# Fitting a minibinder to an Ancylomarina N-acetyltransferase

The binder covers a surface of the Ancylomarina N-acetyltransferase where loops and short helices display arginines, lysines and a few aromatic rings. It is a 63-residue minibinder with three helices.

Target sequence: MDQPNQKNQLSFQPLNISNFSDFEYLFAERGTCNGCWCMYWRLQAEEFEAGKGEKNRLAMKAMVESGELAGIIVYNANEPIGWCSFGNREHFPRLPKSEELLEIEDRNAWVITCLFVKRNWRRRGVKRALLKHLIDYCGMQGAKVIEGYPCNSTFSKYPDAFAWTGISKAYKAVGFKEVAKETGNRPFMRCYL

Starting binder: GIDFEEIAEGNTIDELREIIYDYFDNRGLYDDDLDVDEMTEDEVKKAFIAVLKRLEAEIKAAQ

Co-folded model of the target and the binder:
Amino acid sequence: MDQPNQKNQLSFQPLNISNFSDFEYLFAERGTCNGCWCMYWRLQAEEFEAGKGEKNRLAMKAMVESGELAGIIVYNANEPIGWCSFGNREHFPRLPKSEELLEIEDRNAWVITCLFVKRNWRRRGVKRALLKHLIDYCGMQGAKVIEGYPCNSTFSKYPDAFAWTGISKAYKAVGFKEVAKETGNRPFMRCYL
Amino acid sequence: GIDFEEIAEGNTIDELREIIYDYFDNRGLYDDDLDVDEMTEDEVKKAFIAVLKRLEAEIKAAQ
């Protein structure tokens, strides 16, 4: 008769006004990321650096208040345990234009830029579940392609190649493929729907 | 080549724990008996260097 323990089942909610404090909690658990608030790709470099901390937080909050899709929070029962930031590619002006995407209608290209799971919830399949859910969610929003430009945690002395090798495996496990063309100092991931 | 000890010294112990957990998480290595939060600092450093050696091997294999 007993149902499975619901405290061990994942649920997903888009970021909105009512759950913004859960995002703030998760961002603090991530170690603040030097005040980035997932705005690195959404702002040009000068504006991003000038706004680190409170200004970037307010910018993210303003996006959410306007009704713009900014991310998805994953929960275990009522506990927020992870976050993925994403949006339509047109909202990421820091990204270079892609010749391969010119044949896809402008509003049908989406981008994932942040992916975080609380440390005590890692190695439980949460990251893959979050990515799978995001793919489905973006598909329902009309996405024809999703690109991944994941940012690692900021570490003092850690080679980018080491970080990329791990992150690319997580994306590949849910159907993304590595794109040979690099943006900056590493390749990126792409998934066609 | 790569000075793994220098990388370890350039990061806090908590940062090393994060990297160790991410290594396993990104590879879908679940049900691991490894509890990095209960390791001593010396154990964390040893585990971290083992992870770096594995990462270096992965990068070489992909070339």
């Amino acid at each position: 008769m007993d149902q499975p323990n619901q405290k061990n089942q994942l649920s997903f909610q888009p970021l909105n006004i009512s759950n913004f404090s859960d995002f703030e909690y998760l961002f603090a658990e991530r170690g603040t990321c030097n005040g980035c608030w997932c705005m690195y790709w959404r702002l040009q470099a000068e504006e991003f650096e000038a706004g680190k901390g409170e200004k970037n937080r307010l910018a993210m909050k303003a996006m959410v208040e306007s009704g713009e899709l900014a991310g998805i929070i994953v929960y275990n029962a009522n506990e927020p345990i992870g976050w993925c930031s994403f949006g339509n590619r047109e909202h990421f002006p820091r990204l270079p234009k892609s010749e391969e995407l010119l044949e896809i209608e402008d509003r049908n290209a989406w981008v994932i830029t942040c992916l975080f799971v609380k440390r005590n919830w890692r190695r439980r399949g949460v990251k893959r579940a979050l990515l799978k859910h995001l793919i489905d969610y973006c598909g329902m929003q009309g996405a024809k392609v999703i690109e991944g430009y994941p940012c690692n945690s900021t570490f003092s002395k850690y080679p980018d190649a080491f970080a990329w090798t791990g992150i690319s495996k997580a994306y590949k496990a849910v159907g993304f493929k590595e794109v040979a063309k690099e943006t900056g100092n590493r390749p990126f991931m792409r998934c066609y729907l | 080549g790569i000075d793994f000890e220098e990388i370890a010294e350039g990061n806090t112990i908590d940062e090393l724990r994060e990297i160790i957990y991410d290594y396993f998480d990104n590879r879908g290595l679940y049900d691991d008996d490894l509890d990095v939060d209960e390791m001593t600092e010396d154990e964390v450093k040893k585990a971290f260097i083992a992870v770096l050696k594995r990462l270096e091997a992965e990068i070489k294999a992909a070339q």

All structures and outcomes here come from computer prediction, and none is measured. Each mutant is built on and compared with the parent, the best design up to that point.

## The edges of the interface

What does G10E+N26L+Y30W do? In the parent, G10 grazes target K157, N26 hydrogen-bonds to target K127 and rests on G166 and A170, and Y30 lies against target R123 and G125.

This mutant is predicted to bind far worse, with no reliable placement on the target. Leucine cannot keep the side-chain hydrogen bond, which may matter, but any of the mutations could be responsible.

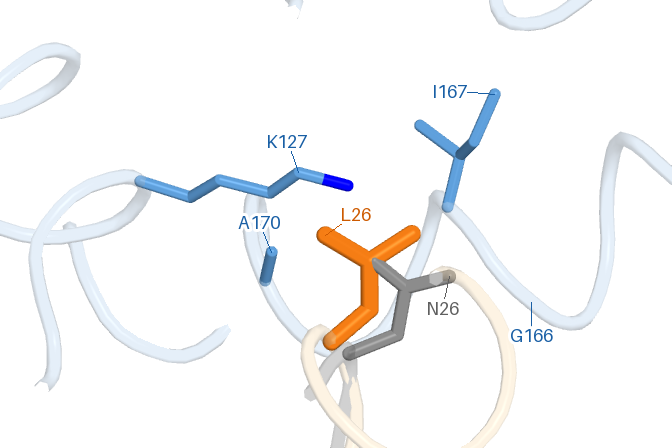
N26L near target K127, G166, I167 and A170, with the old side chain gray, the new one orange and target residues blue. In every panel, a dashed line is a polar contact in that particular model; the text follows the consensus of the predictions, so the two can differ.

How does I2R+G10S+N11R+F24G fare? Binder I2 touches target F162, G10 and N11 skim the target near K157, and F24 leans on target R123.

Predicted binding is worse, and the pose becomes uncertain. Adding arginines near a positive surface and removing the F24 ring are both plausible costs.

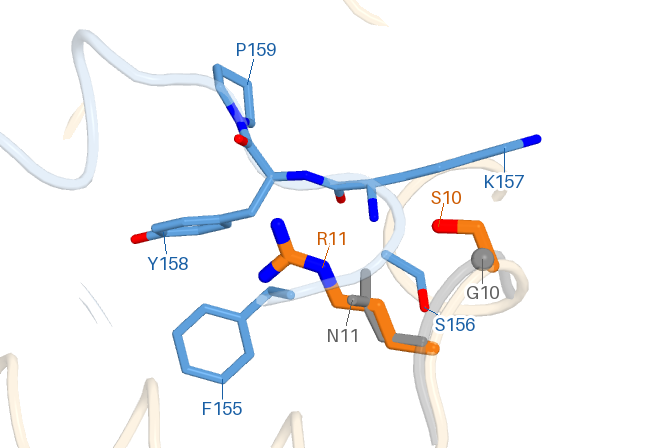
N11R and G10S, overlaid on the parent's pose, near target F155, S156 and K157.

What about K60R, at a helix 3 position with no lasting target contact?

The mutant is predicted to bind about as well as the parent, which is retained. Arginine keeps the charge and likewise stays clear of the target.

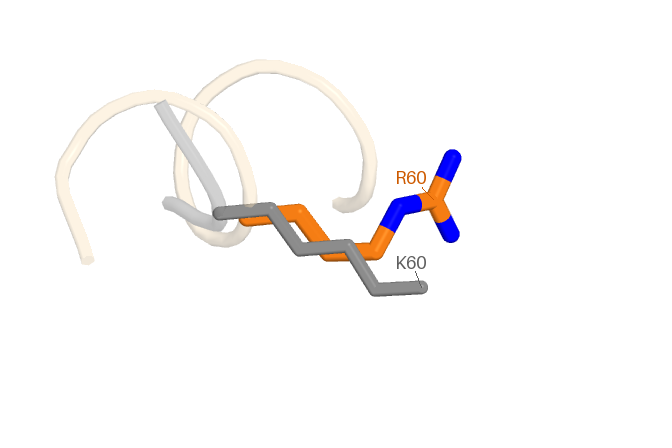
K60R, with no target residue close enough to draw.

What happens with R27L+L29A+L34F? Binder R27 lies against target K169. In the following loop, L29 brushes target R123, and the L34 backbone hydrogen-bonds to it.

The mutant is expected to bind worse, and its position is unresolved. A backbone bond needs no particular side chain, so an altered loop shape is one possibility, though the R27 change could also contribute.

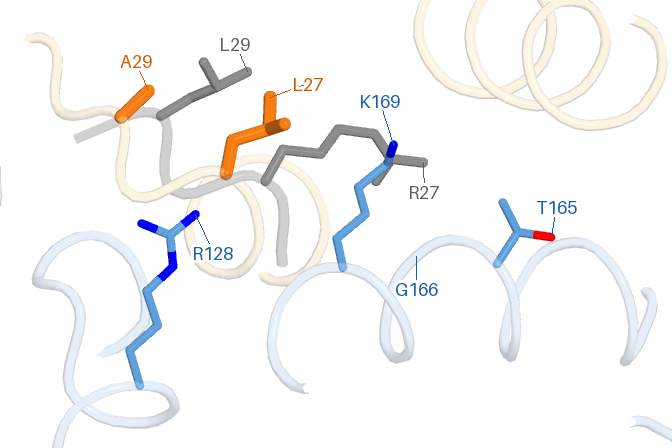
R27L and L29A near target R128, T165 and K169.

## Helix 2 and the target's arginines

Where does D14N+E18R+R27Y lead? Binder D14 forms a salt bridge with target R119, E18 bridges target R119 and R122 while touching F155, and R27 meets target K169.

The prediction is for far worse binding, without a credible pose. Removing two acids and placing an arginine opposite the target's own probably turns attraction into repulsion.

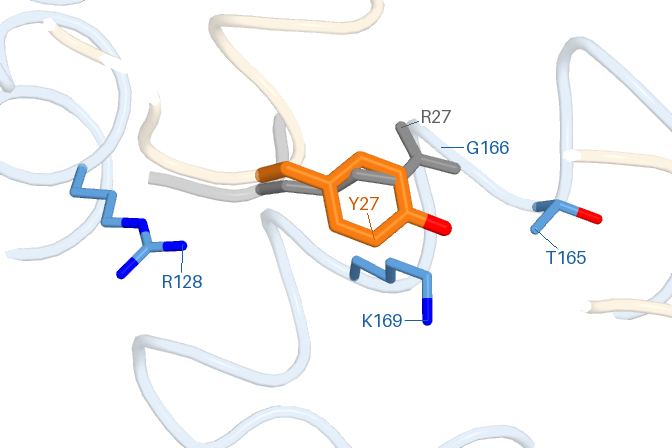
R27Y, overlaid on the parent's pose, near target R128, T165 and K169.

And E15F+E18F+L34S+D37Q? Binder E15 rests on target F155, E18 and D37 both pair with target R119, and the L34 backbone holds target R123.

This combination is predicted to bind far worse and finds no settled position. It removes three negative charges facing a basic patch, a likely cost, although no single mutation can be blamed.

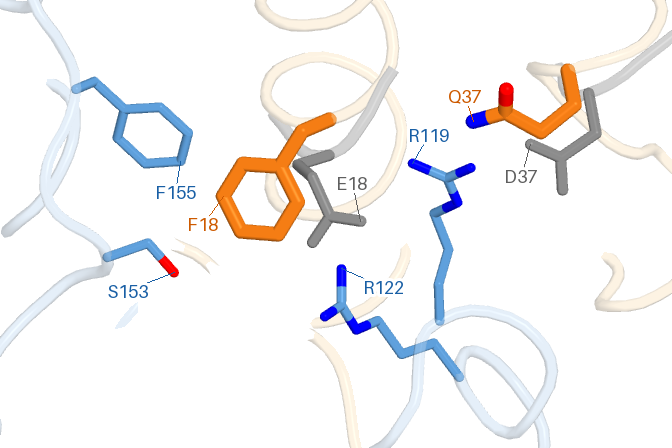
E18F and D37Q, overlaid on the parent's pose, near target R119, R122 and F155.

What does E18L do alone, replacing the glutamate that pairs with target R119 and R122?

Modelled binding is worse, and the docking is unreliable. Leucine offers those arginines no hydrogen-bond acceptor, suggesting that the position needs one.

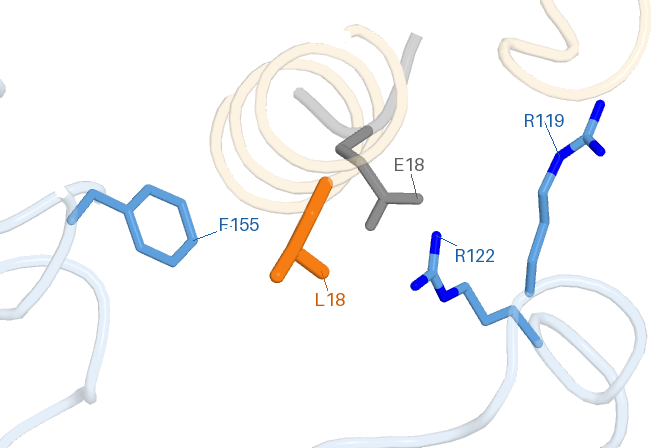
E18L beside target R119, R122 and F155.

How about A8V+E15Q+L16M+I59V? Binder A8 and L16 make no persistent target contact, E15 touches target F155, and I59 sits against target A161 and F162.

The mutant is predicted to bind worse, with its placement in doubt. The shorter valine at 59 may reach the target less well, or the changes at 8 and 16 may disturb the binder's own packing.

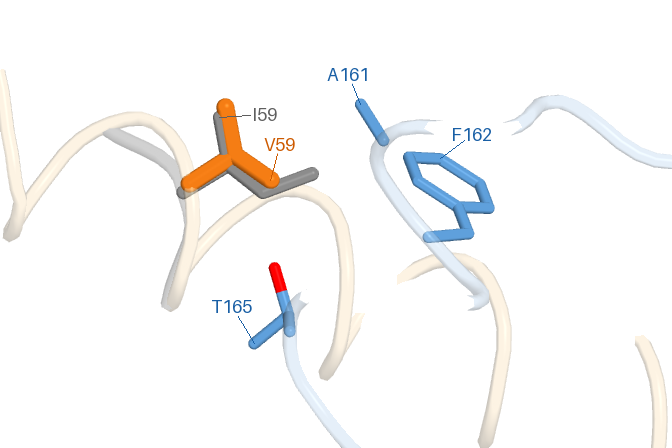
I59V, overlaid on the parent's pose, near target A161, F162 and T165.

What follows from D25N? Binder D25 nestles against target R122 and R123, hydrogen-bonds to the R123 backbone and forms a salt bridge with target K127.

Far worse binding is predicted, and no trustworthy pose emerges. Asparagine is nearly the same shape as aspartate, so the lost carboxylate and its negative charge are the likely cause.

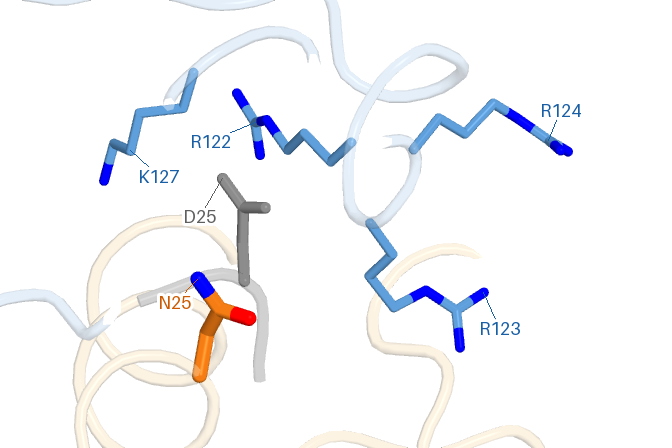
D25N among target R122, R123, R124 and K127.

What does E15Q do by itself, at the position that rests on target F155?

It is predicted to bind better and becomes the parent. Q15 still touches F155. Elsewhere, binder R17 gains contact with target R119, L55 reaches target T165, and the N26 backbone bonds to target R128, while E18 leaves target F155 and N26 leaves target G166.

A neutral amide may suit an aromatic neighbour better than an acid does, but the contacts give no clear explanation. The earlier loss involving E15Q probably came from its companion mutations.

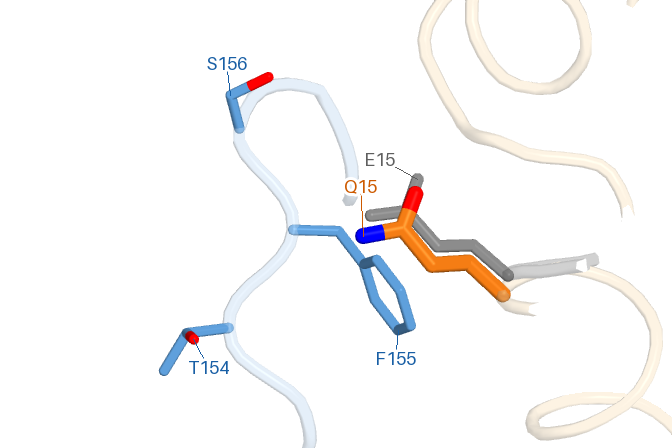
E15Q beside target T154, F155 and S156.

What comes of R17K+E18N+N26D+D32I? Binder R17 lies against the like-charged target R119, and E18 bridges target R119 and R122. N26 bonds to target K127 and, through its backbone, R128, while D32 has no regular target contact.

Predicted binding is better, so the whole set is carried forward. K17 stays beside target R119. N18 hydrogen-bonds to target R119, R122 and the G31 backbone. D26 forms a salt bridge with target K127, bonds to the I167 backbone and fits against G166 and I167. The I32 backbone bonds to target R123.

Credit cannot be divided among the mutations. Still, position 18 can evidently do without a charge here, perhaps because asparagine offers an acceptor that leucine, phenylalanine and arginine lack.

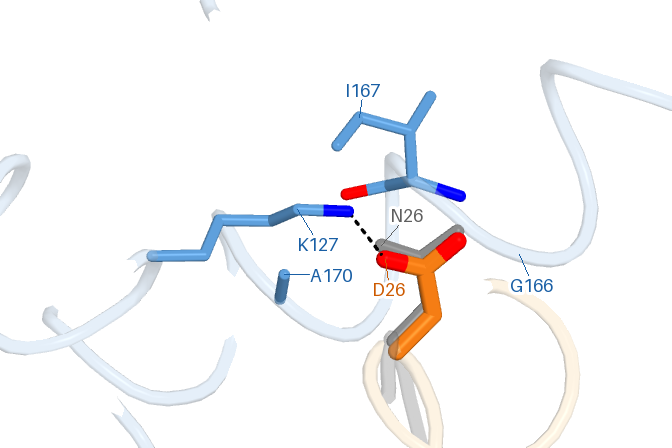
N26D near target K127, G166, I167 and A170.

## Helix 3 and the flanking contacts

What is the effect of R54V, where the helix 3 arginine has no sustained contact with the target?

The mutant is predicted to bind far worse and cannot be placed with confidence. Interface contacts do not explain this. Valine is a poor helix former, so the binder's fold may be affected.

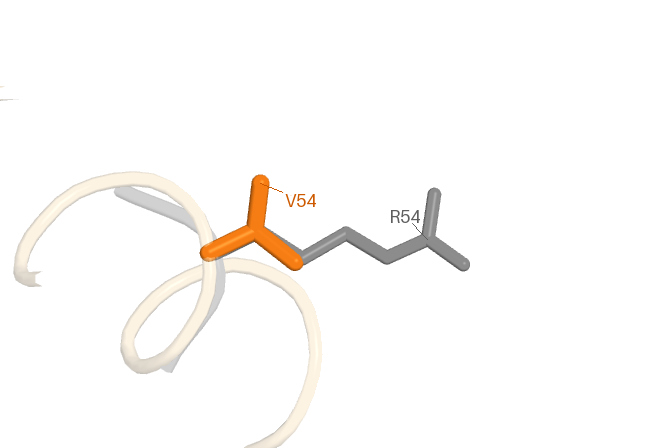
R54V, overlaid on the parent's pose, with no target residue close enough to draw.

How does D25G+R27Q+V36I compare? Binder D25 sits against target R122 and R123 and bonds to the R123 backbone. R27 lies near the like-charged target K169, and V36 just reaches target R119.

Computed binding is far worse, leaving the arrangement of the pair uncertain. Given the D25N result, losing the aspartate is the leading suspect, though it is not isolated here.

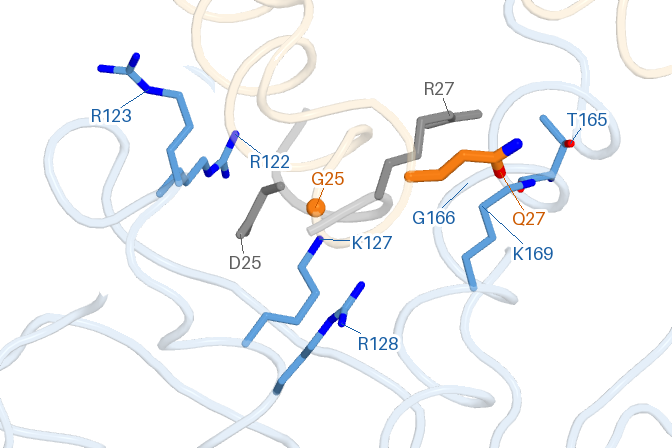
R27Q and D25G, overlaid on the parent's pose, near target R122, R123, K127 and K169.

What about I2V, shortening a side chain that touches target F162?

Predicted binding is essentially unchanged, and the parent keeps I2. Valine maintains the contact, and binder E56 also meets target F162. Either branched hydrophobic residue seems adequate.

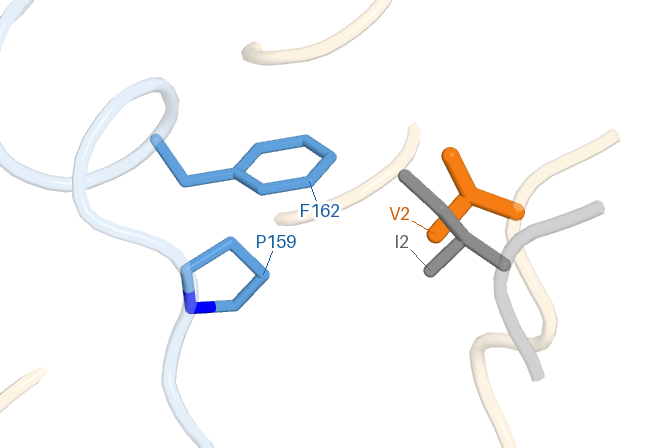
I2V beside target P159 and F162.

What does D14E+A47I+L55Q bring? Binder D14 touches target R30 and holds target R119 through a salt bridge and a backbone bond. A47 has no stable target contact, and L55 rests on target F162.

This mutant is predicted to bind better and takes over as parent. E14 keeps its R119 contacts and adds a salt bridge with target R30, plausibly through its longer reach. Q55 stays against target F162 while hydrogen-bonding to its backbone and to target Y158. I47 remains off the interface.

Binder R27 also gains a bond to target T165, and E56 touches target F162, while Q15 leaves target F155. The new polar contacts at 14 and 55 may both help, but neither mutation is tested alone.

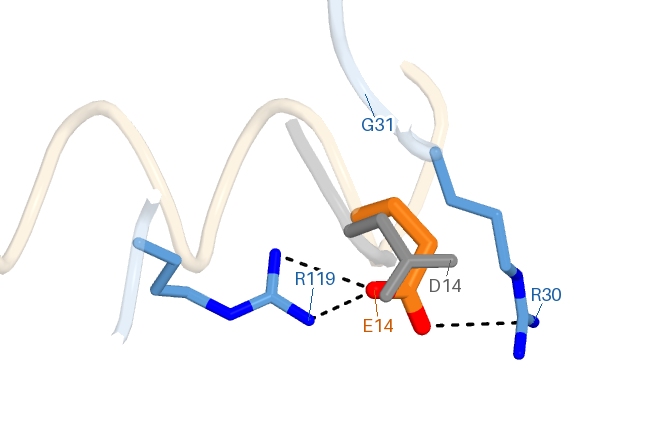
D14E beside target R30, G31 and R119.

And E6W+E14Y+K17R+I32V? Binder E6 has no consistent target contact, E14 bridges target R30 and R119, K17 lies against target R119, and the I32 backbone bonds to target R123.

The mutant is expected to bind far worse, with no dependable pose. Tyrosine cannot form the salt bridges at 14, a likely cost, although the other mutations may add to it.

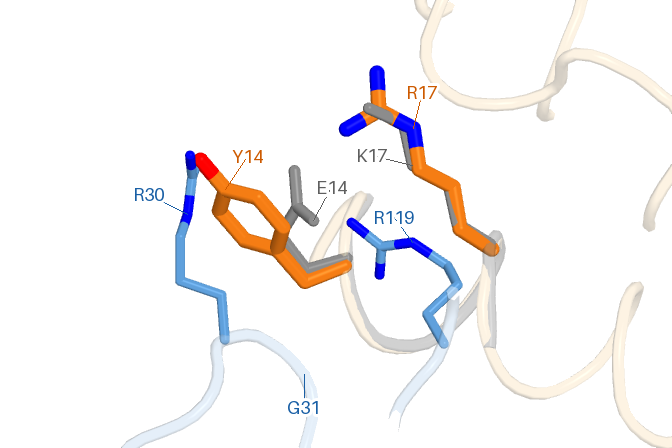
E14Y and K17R, overlaid on the parent's pose, near target R30, G31 and R119.

## The whole interface

The best design carries D14E+E15Q+R17K+E18N+N26D+D32I+A47I+L55Q. It is predicted to bind far better than the starting binder, with a confidently modelled interface.

Final binder: GIDFEEIAEGNTIEQLKNIIYDYFDDRGLYDIDLDVDEMTEDEVKKIFIAVLKRQEAEIKAAQ

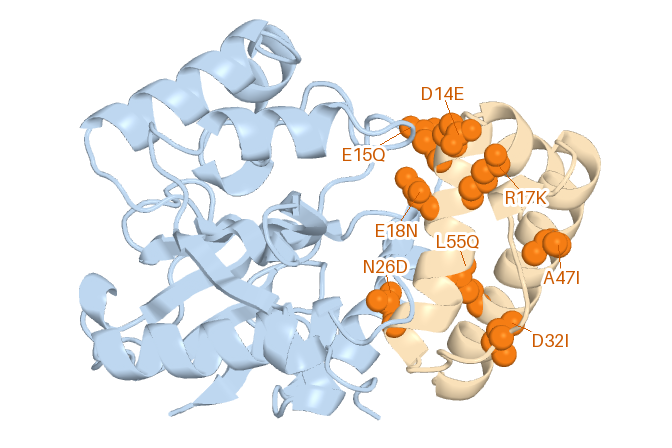
The final complex, with the target pale blue, the binder pale orange and the side chains that differ from the start as orange spheres.

The predictions favor a helix 2 that offers acids and hydrogen-bond acceptors to the target's basic patch. Binder D25, against target R122 and R123, has the clearest single-mutation support. The best design also points E14 at target R30 and R119, D22 at R122 and K127, and D26 at K127, with D37 reaching R119 from the loop. Neutral amides suit binder positions 15 and 18.

At the target's Y158, P159 and F162 patch, the modelled interface uses hydrophobic side chains at binder positions 2, 4, 7, 19, 48, 52 and 59, with Q55 adding hydrogen bonds. Apart from positions 2 and 59, those hydrophobic sites are never varied.

The predictions argue against neutralizing D25, putting a hydrophobic residue at 18 or, less certainly, stripping several acids from the face that meets the arginines. They also disfavor valine at binder position 54, even though it lies away from the target.